# Mutating a nanobody against a Lysobacter DUF3168 protein

The starting design is a nanobody that sits across the strands of its target, a DUF3168 domain-containing protein from Lysobacter, and reaches the neighboring loops.

Target sequence: MADTPIPWAILQAIQARLQVISIANGYHTDAGEDVRIEPSKTDSDAPLITIYSGSIVGDNERVRGQREFALIIEAQVPVGFDNAHALVVAMTDDIEAALDQWLPLPGALPLHWLEAVYLDRPEGMPVMASQSMLRTGYRR

Starting nanobody: QVQLQESGGGLVQPGGSLRLSCAASGSIFRFAWLGWYRQPPGKQREWVATILTNGSTYYADSVKGRFAISRDNAKNTVYLQMNDLKPEDTAVYYCNARALFANSWGQGTQVTVSS

Predicted starting complex, target first:
């Protein structure tokens, strides 16, 4: 069998890790109930976490075969919830708690949380959302 | 940084259509939340439409059913198809890209809907 490409294995590990986000596991939300890798357009009536591969870059000549892998984790909450803003903030916090300094594979680097931004929601926009950026590394 | 440039504005009669384009530069377009806003004469800028990273689209109630936002990541371009235009759609239209480390606005393109 051909080996799973390392970036894909990292994404799958992150999906499985984010699926542990639940109130029962000591998190603020149950956001782990719906975690998707790079989905097509979705219509969801429930909170959703989406994982995107961002970029892969070579280490600027310092370590042969070393790759930096940046990822984006997006949280969405439909505004039908009275506390949708609070929920997206709590989901964003849970994502950081689950992933920062977490090792996705043996031989990869622990994830480093870099930044989160919240989408400004104009009056009438029916979703709250955030993006969190994380970085890991692996050797090819 | 994302740099944005709108085009496609103009004068159109009520009931007509226009397609606005917004060309983006920069490597992070694929991950940006892209939006269109408008500023009617003498009024504050208001939200029109947003397309998220995953392609999900959202619209202000005043344009829902008449306008369609789309993105073409290969061309680094976001579009606003505006149909059934009304005089109250007259405004300067701005595109916006929100990404990690960036919140960028275009210079605007004028849309005028009048007989």
């Amino acid at each position: 069998m051909a080996d799973t490409p390392i970036p894909w294995a990292i994404l799958q590990a992150i999906q499985a890790r984010l699926q542990v986000i639940s109130i029962a596991n000591g998190y603020h939300t149950d956001a782990g109930e719906d975690v998707r890798i790079e989905p097509s357009k979705t219509d969801s009536d429930a909170p959703l976490i989406t994982i995107y591969s961002g970029s892969i870059v070579g280490d600027n000549e310092r370590v042969r075969g070393q790759r930096e892998f940046a990822l984006i984790i997006e949280a969405q909450v439909p505004v039908g919830f009275d506390n949708a803003h609070a929920l997206v903030v709590a989901m964003t916090d849970d994502i950081e708690a689950a992933l920062d300094q977490w090792l996705p594979l043996p031989g990869a680097l622990p994830l480093h949380w870099l930044e989160a931004v919240y989408l400004d929601r104009p009056e009438g926009m029916p979703v709250m959302a955030s993006q969190s950026m994380l970085r890991t590394g692996y050797r090819r | 940084q994302v740099q944005l440039q709108e085009s496609g504005g103009g004068l159109v009669q009520p009931g007509g259509s226009l397609r606005l384009s917004c060309a983006a530069s920069g490597s992070i377009f694929r991950f940006a939340w892209l939006g269109w806003y408008r500023q009617p004469p003498g009024k504050q800028r208001e939200w029109v439409a947003t397309i998220l990273t995953n392609g999900s689209t959202y619209y202000a109630d005043s344009v829902k059913g008449r306008f369609a936002i789309s993105r073409d990541n290969a061309k680094n371009t976001v579009y606003l198809q505006m149909n059934d235009l009304k005089p109250e759609d007259t405004a300067v239209y701005y595109c916006n890209a929100r990404a990690l480390f960036a919140n960028s606005w275009g210079q605007g393109t004028q849309v005028t809907v009048s007989s």

Numbering runs sequentially along each chain, not by an antibody scheme. The binder's Phe31 and Trp33 (CDR1), Thr53 (CDR2) and Leu100 (CDR3) rest on the strands, while its Tyr37, Trp47, Thr50 and Tyr58 meet the loop around target Met125. All structures and binding changes here come from computation, not experiment.

## Leu52Ile/Leu100Ile

What happens when two leucines become isoleucines? The mutant is predicted to bind better and becomes the running best. Binder position 52 in CDR2 stays peripheral. Ile100 trades target Ile72 and Ala116 for Gln131 and Ser132, and its backbone hydrogen-bonds to Gln131, suggesting a closer fit to the strands.

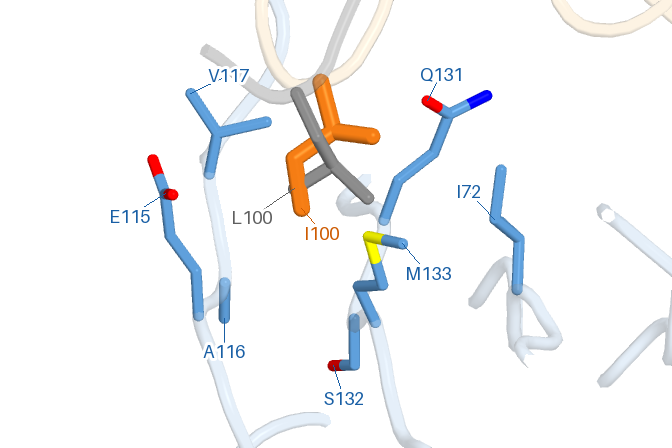
Leu100Ile, with the old side chain gray and the new orange, lies beside target Glu115, Val117 and Gln131 in blue. These views use one predicted model apiece and draw its polar contacts as dashes; some don't hold up in repeat predictions, and the text doesn't count them.

## Trp33Arg/Tyr58Ile/Arg98Trp

How does changing all three CDRs play out? It is expected to reduce affinity sharply, and no reliable pose emerges. Trp33 had hydrogen-bonded to target Glu74 and covered Leu119, Met125 and Ala129, a nonpolar patch that may suit arginine poorly, though the other mutations could contribute.

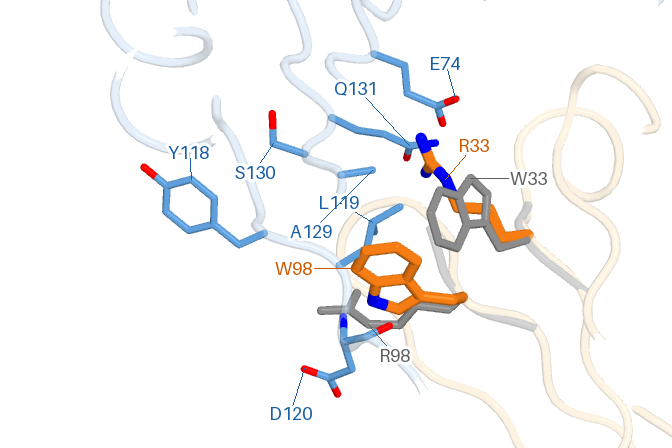
Trp33Arg/Arg98Trp is overlaid on the earlier pose near target Glu74 and Leu119.

## Thr50Ser/Ile52Arg/Ile100Leu

What if leucine returns alongside two CDR2 changes? This is expected to be a much weaker binder. Thr50 and, lightly, Ile52 had touched target Met125. Arginine may be unwelcome there, but without a dependable pose the cause stays open.

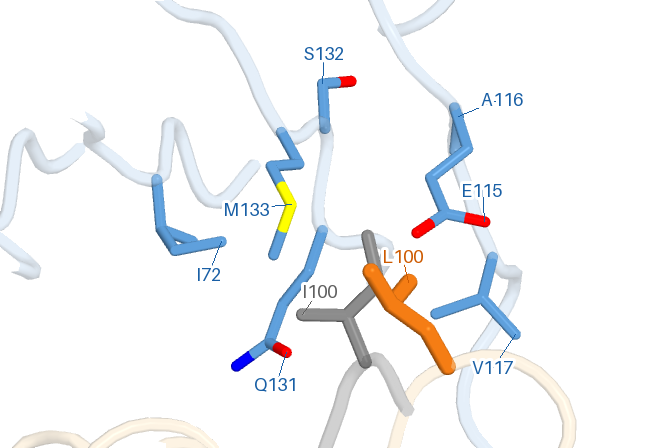
Ile100Leu appears with target Val117, Gln131 and Met133.

## Thr53His/Asn54Thr/Tyr58Leu

How does CDR2 take these replacements? They are computed to be unfavorable. His53 keeps contact with target Tyr52, joined by Thr54, but loses threonine's hydrogen bond to target Glu74. Leu58 no longer reaches target Met125. Either loss could matter.

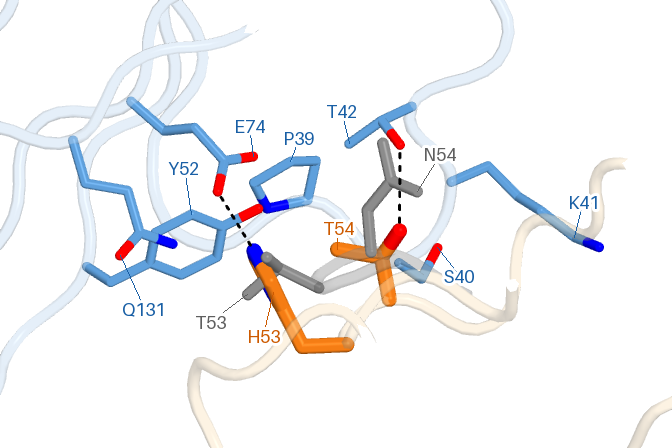
Thr53His/Asn54Thr is shown with target Thr42, Tyr52 and Glu74.

## Arg30Tyr/Phe31His/Asn54Trp/Ala99Arg

What do three new rings and an arginine do? They are predicted to impair binding severely, leaving the binder's placement uncertain. Losing Arg30's salt bridge to target Glu38 and Phe31's nonpolar contact with target Ile72 may contribute, but neither is isolated.

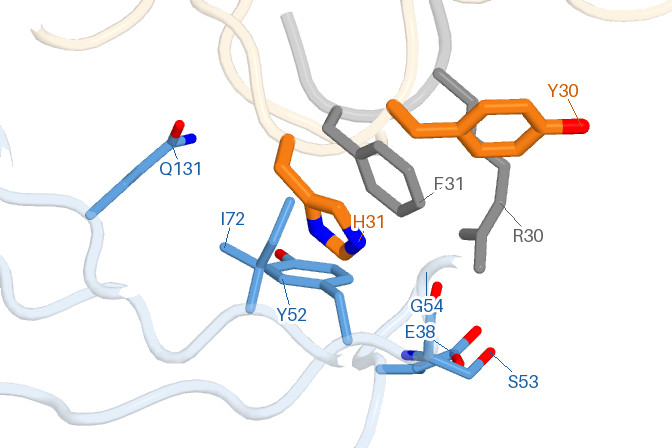
Arg30Tyr/Phe31His is overlaid on the earlier pose near target Glu38 and Ile72.

## Asn54Thr/Gly55Asp/Ser56Asn

What follows from changing three consecutive CDR2 residues? The trio is expected to enhance affinity and is carried forward. Where the old residues only brushed target Thr42, Thr54 now rests against it and Asn56 hydrogen-bonds to its backbone. Asp55 finds no lasting partner. Compact polar groups seem to suit this polar loop.

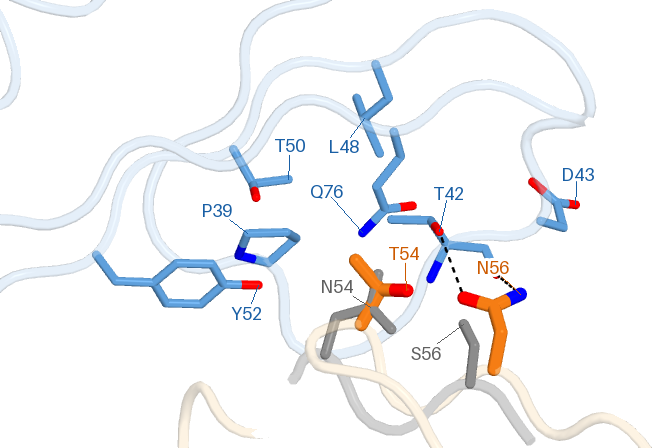
Asn54Thr/Ser56Asn appears beside target Thr42, Tyr52 and Gln76.

## Phe31Ile/Ala32Ser/Ala99Asn/Phe101Leu

What if two phenylalanines turn aliphatic and two alanines polar? This is predicted to improve binding, and all four mutations stay. Ile31 still meets target Tyr52 and Ile72, CDR3's Leu101 still meets target Met133, and Ser32 and Asn99 make little or no contact. These unchanged contacts leave the gain unexplained.

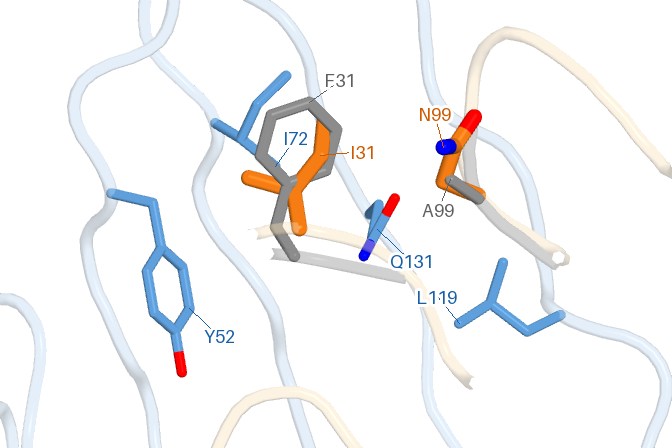
Phe31Ile/Ala99Asn is drawn with target Tyr52, Ile72 and Gln131.

## Asp55Glu/Tyr58Phe/Ile100Val

How do three conservative swaps fare? Predicted binding is essentially unchanged, so the running best stands. Glu55 grazes target Lys41 as before, and Val100 loses only target Ser132. Phe58 keeps tyrosine's partners, suggesting the hydroxyl is dispensable.

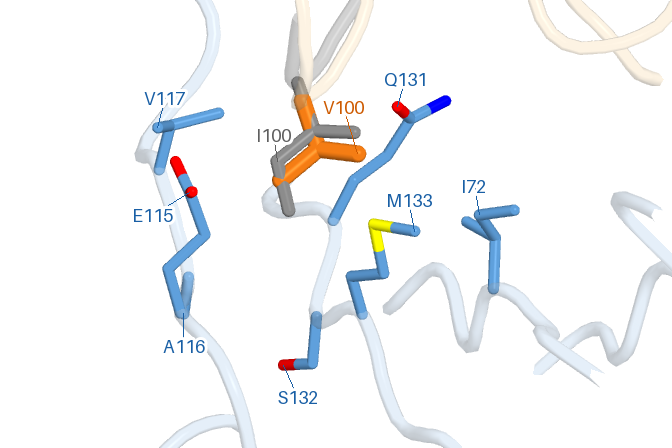
Ile100Val is shown against target Val117, Ser132 and Met133.

## Ile31Ser/Ile100Leu

What comes of replacing these two isoleucines? The mutant is predicted to bind far worse. Leu100 retains isoleucine's contacts, whereas Ser31 keeps its backbone hydrogen bond but leaves target Tyr52 and Ile72. Lost nonpolar contact at position 31 is a plausible cause.

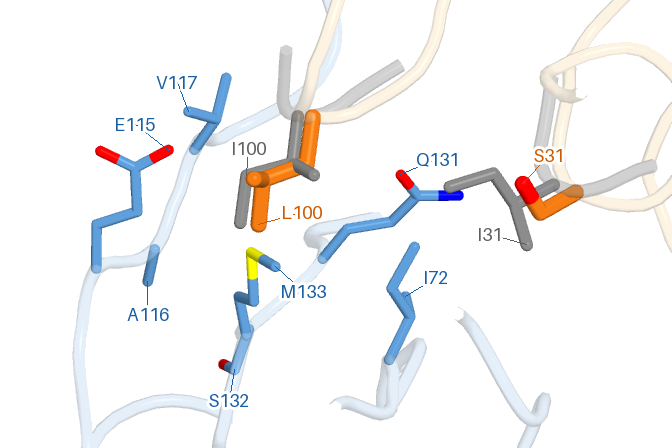
Ile31Ser/Ile100Leu appears with target Ile72, Val117 and Gln131.

## Asn56Phe/Tyr58Phe

What do two phenylalanines bring to CDR2? They are computed to be strongly unfavorable. Phe58 again keeps its contacts. Phe56 lies along the target loop without asparagine's hydrogen bonds to Thr42, making it the likelier cause. Binder Arg30 also loses its salt bridge.

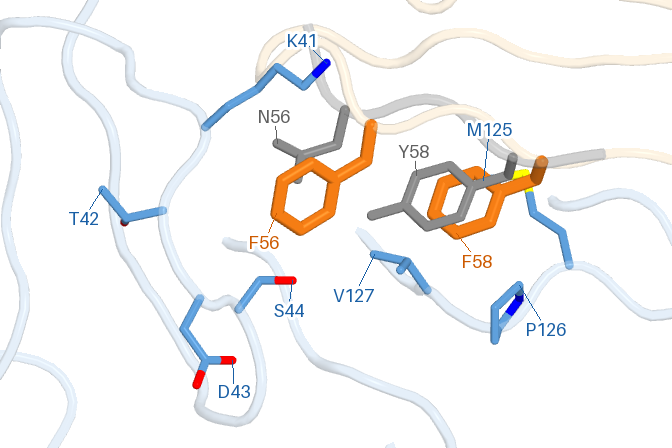
Asn56Phe/Tyr58Phe is drawn beside target Thr42, Met125 and Pro126.

## Thr50Phe/Thr54Tyr/Asn56Thr

And with rings at 50 and 54, plus threonine at 56? A much weaker binder is expected. Phe50 adds contact with target Pro122, but Tyr54 leaves target Thr42 and Thr56 lacks the hydrogen bonds to it. Loosening that loop probably outweighs the addition.

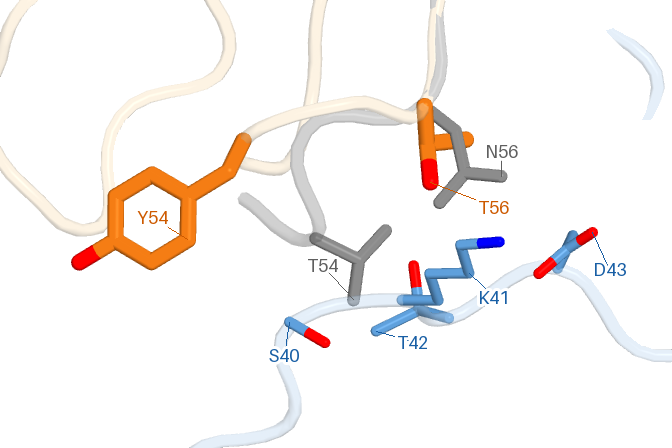
Thr54Tyr/Asn56Thr appears near target Ser40 and Thr42, with the old binder overlaid on the new pose.

## Ile31Thr/Trp33Pro/Arg98Asn

How do a proline and two polar residues fare? They are predicted to impair binding greatly, and no trustworthy pose results. Proline presumably cannot cover target Leu119, Met125, Val127 and Ala129 as Trp33 did, although the replaced Ile31 and Arg98 also made contacts.

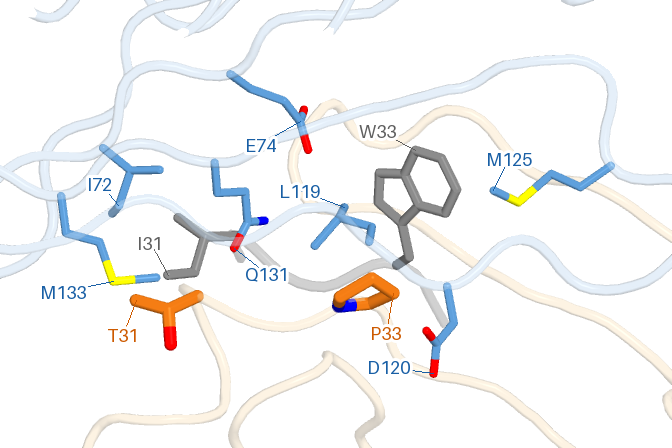
Ile31Thr/Trp33Pro is shown with target Ile72, Leu119 and Met125.

## Ile28Gly/Ile52Ser/Arg98Leu

What happens when three side chains shrink? The change is computed to be favorable, giving a new running best. Gly28 in CDR1 stays off the target and Ser52 remains marginal. Leu98 in CDR3 keeps target Leu119 and adds Asp120. Binder Trp33 settles against target Glu74 and Gln76, while binder Arg30 gives up its salt bridge and meets target Tyr52. Closer packing may outweigh that ion pair.

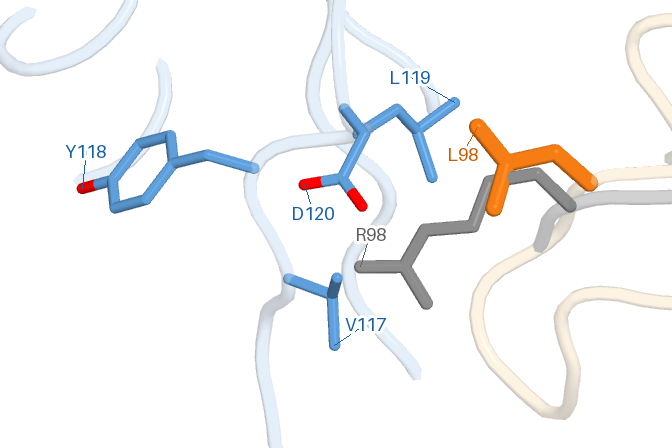
Arg98Leu is drawn with target Leu119 and Asp120.

## Thr54Tyr/Tyr58Met/Leu98Ile

What if tyrosine shifts within CDR2 and position 98 takes isoleucine? This is expected to reduce affinity markedly. Met58 and Ile98 keep the same partners. Tyr54 touches more of the target but loses the backbone pairing with target Thr42, and binder Asn56 loses its hydrogen bond there, again suggesting that this anchor matters.

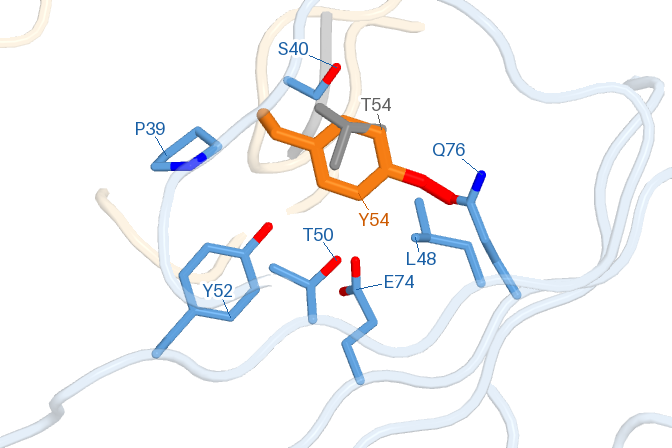
Thr54Tyr appears among target Pro39, Leu48 and Gln76.

## Ile31Val/Trp33Pro/Asp55Gly

What do smaller residues in CDR1 and CDR2 do? The mutant is predicted to bind much worse and cannot be placed reliably. Removing Trp33's broad ring and its hydrogen bond to target Glu74 is a likely cause, though Ile31 and Asp55 touched the target too.

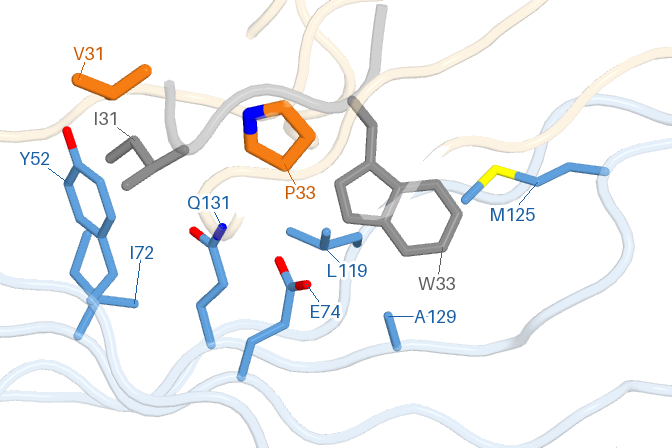
Ile31Val/Trp33Pro is shown with target Tyr52, Glu74 and Leu119.

## Thr53Ala/Tyr58Pro

How do alanine and proline suit CDR2? Together they are computed to be highly unfavorable. Ala53 lacks the hydroxyl for hydrogen bonds to target Tyr52 and Glu74, while Pro58 trades target Val127 for Gly124. Both changes may unsettle the fit.

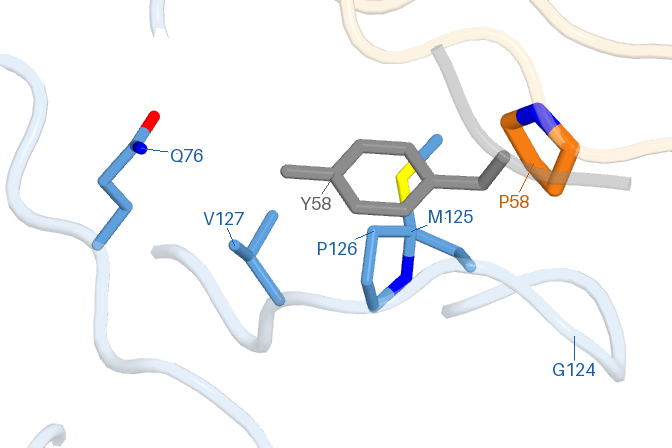
Tyr58Pro is drawn beside target Gly124, Met125 and Val127.

## Ile31His/Asn99Leu/Ile100Val

What does histidine at 31 do alongside two CDR3 changes? The set is predicted to impair binding heavily. His31 loses target Tyr52, and Leu99 stays marginal. Val100 slides to target Tyr118, Leu119 and Asp120, losing its backbone hydrogen bond. Valine was tolerated earlier, so its companions may drive the shift.

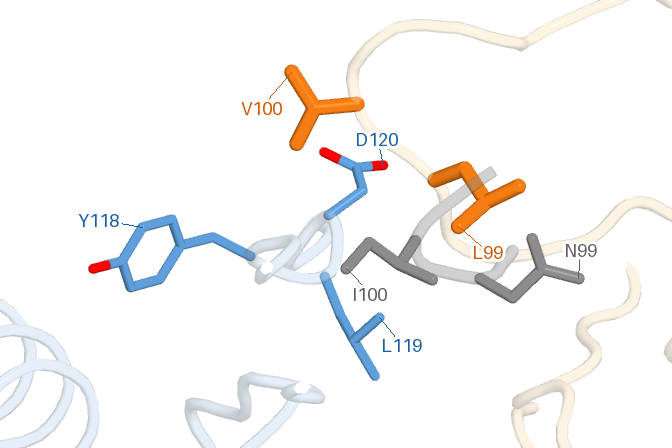
Asn99Leu/Ile100Val appears near target Tyr118, Leu119 and Asp120, with the old binder overlaid on the new pose.

## Thr53Glu/Leu98Tyr

What about glutamate at 53 with tyrosine at 98? This mutant is expected to be a far weaker binder. Tyr98 keeps leucine's partners, but Glu53 puts a negative charge beside target Glu74, where threonine had hydrogen-bonded. Repulsion may explain why binder Thr54 and Asp55 also lose their loop contacts.

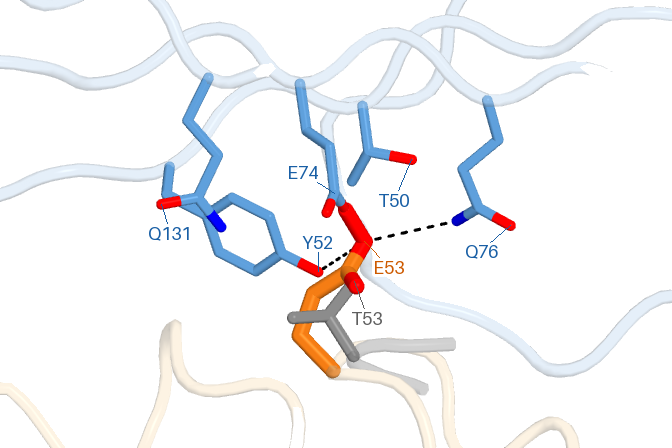
Thr53Glu is shown with target Tyr52 and Glu74.

## The overall best and what the target wants

The best design is the one reached with Ile28Gly/Ile52Ser/Arg98Leu, and it is predicted to bind far better than the start.

Final nanobody: QVQLQESGGGLVQPGGSLRLSCAASGSGFRISWLGWYRQPPGKQREWVATISTTDNTYYADSVKGRFAISRDNAKNTVYLQMNDLKPEDTAVYYCNALNILANSWGQGTQVTVSS

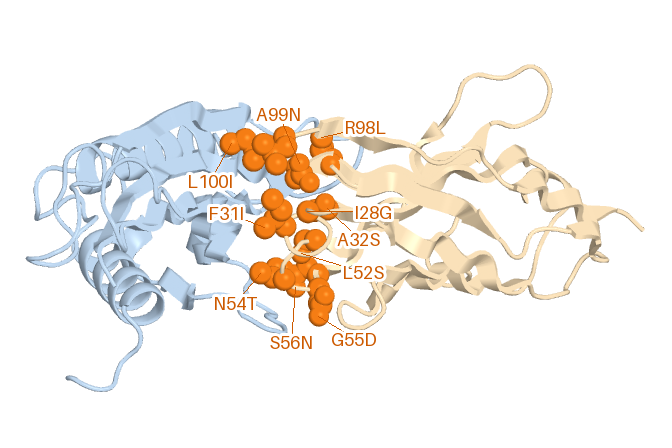
The whole complex shows the target in pale blue and the binder in pale orange, with side chains changed from the start as orange spheres.

Because mutations came in groups, individual preferences are inferences. Over the target's strands, the predictions favor a nonpolar binder surface: isoleucine at 31, tryptophan at 33, leucine at 98 and a branched residue such as isoleucine at 100, with the backbones of 31 and 100 hydrogen-bonding to target Gln131. Around target Met125, they favor an aromatic ring at binder position 58, alongside the unvaried framework residues Tyr37 and Trp47.

In CDR2 they favor compact hydrogen-bonding residues: Thr53 for target Tyr52 and Glu74, and Thr54 and Asn56 for target Thr42. They disfavor bulky rings at binder positions 54 and 56, negative charge at 53, polar residues at 31, and proline or arginine at 33.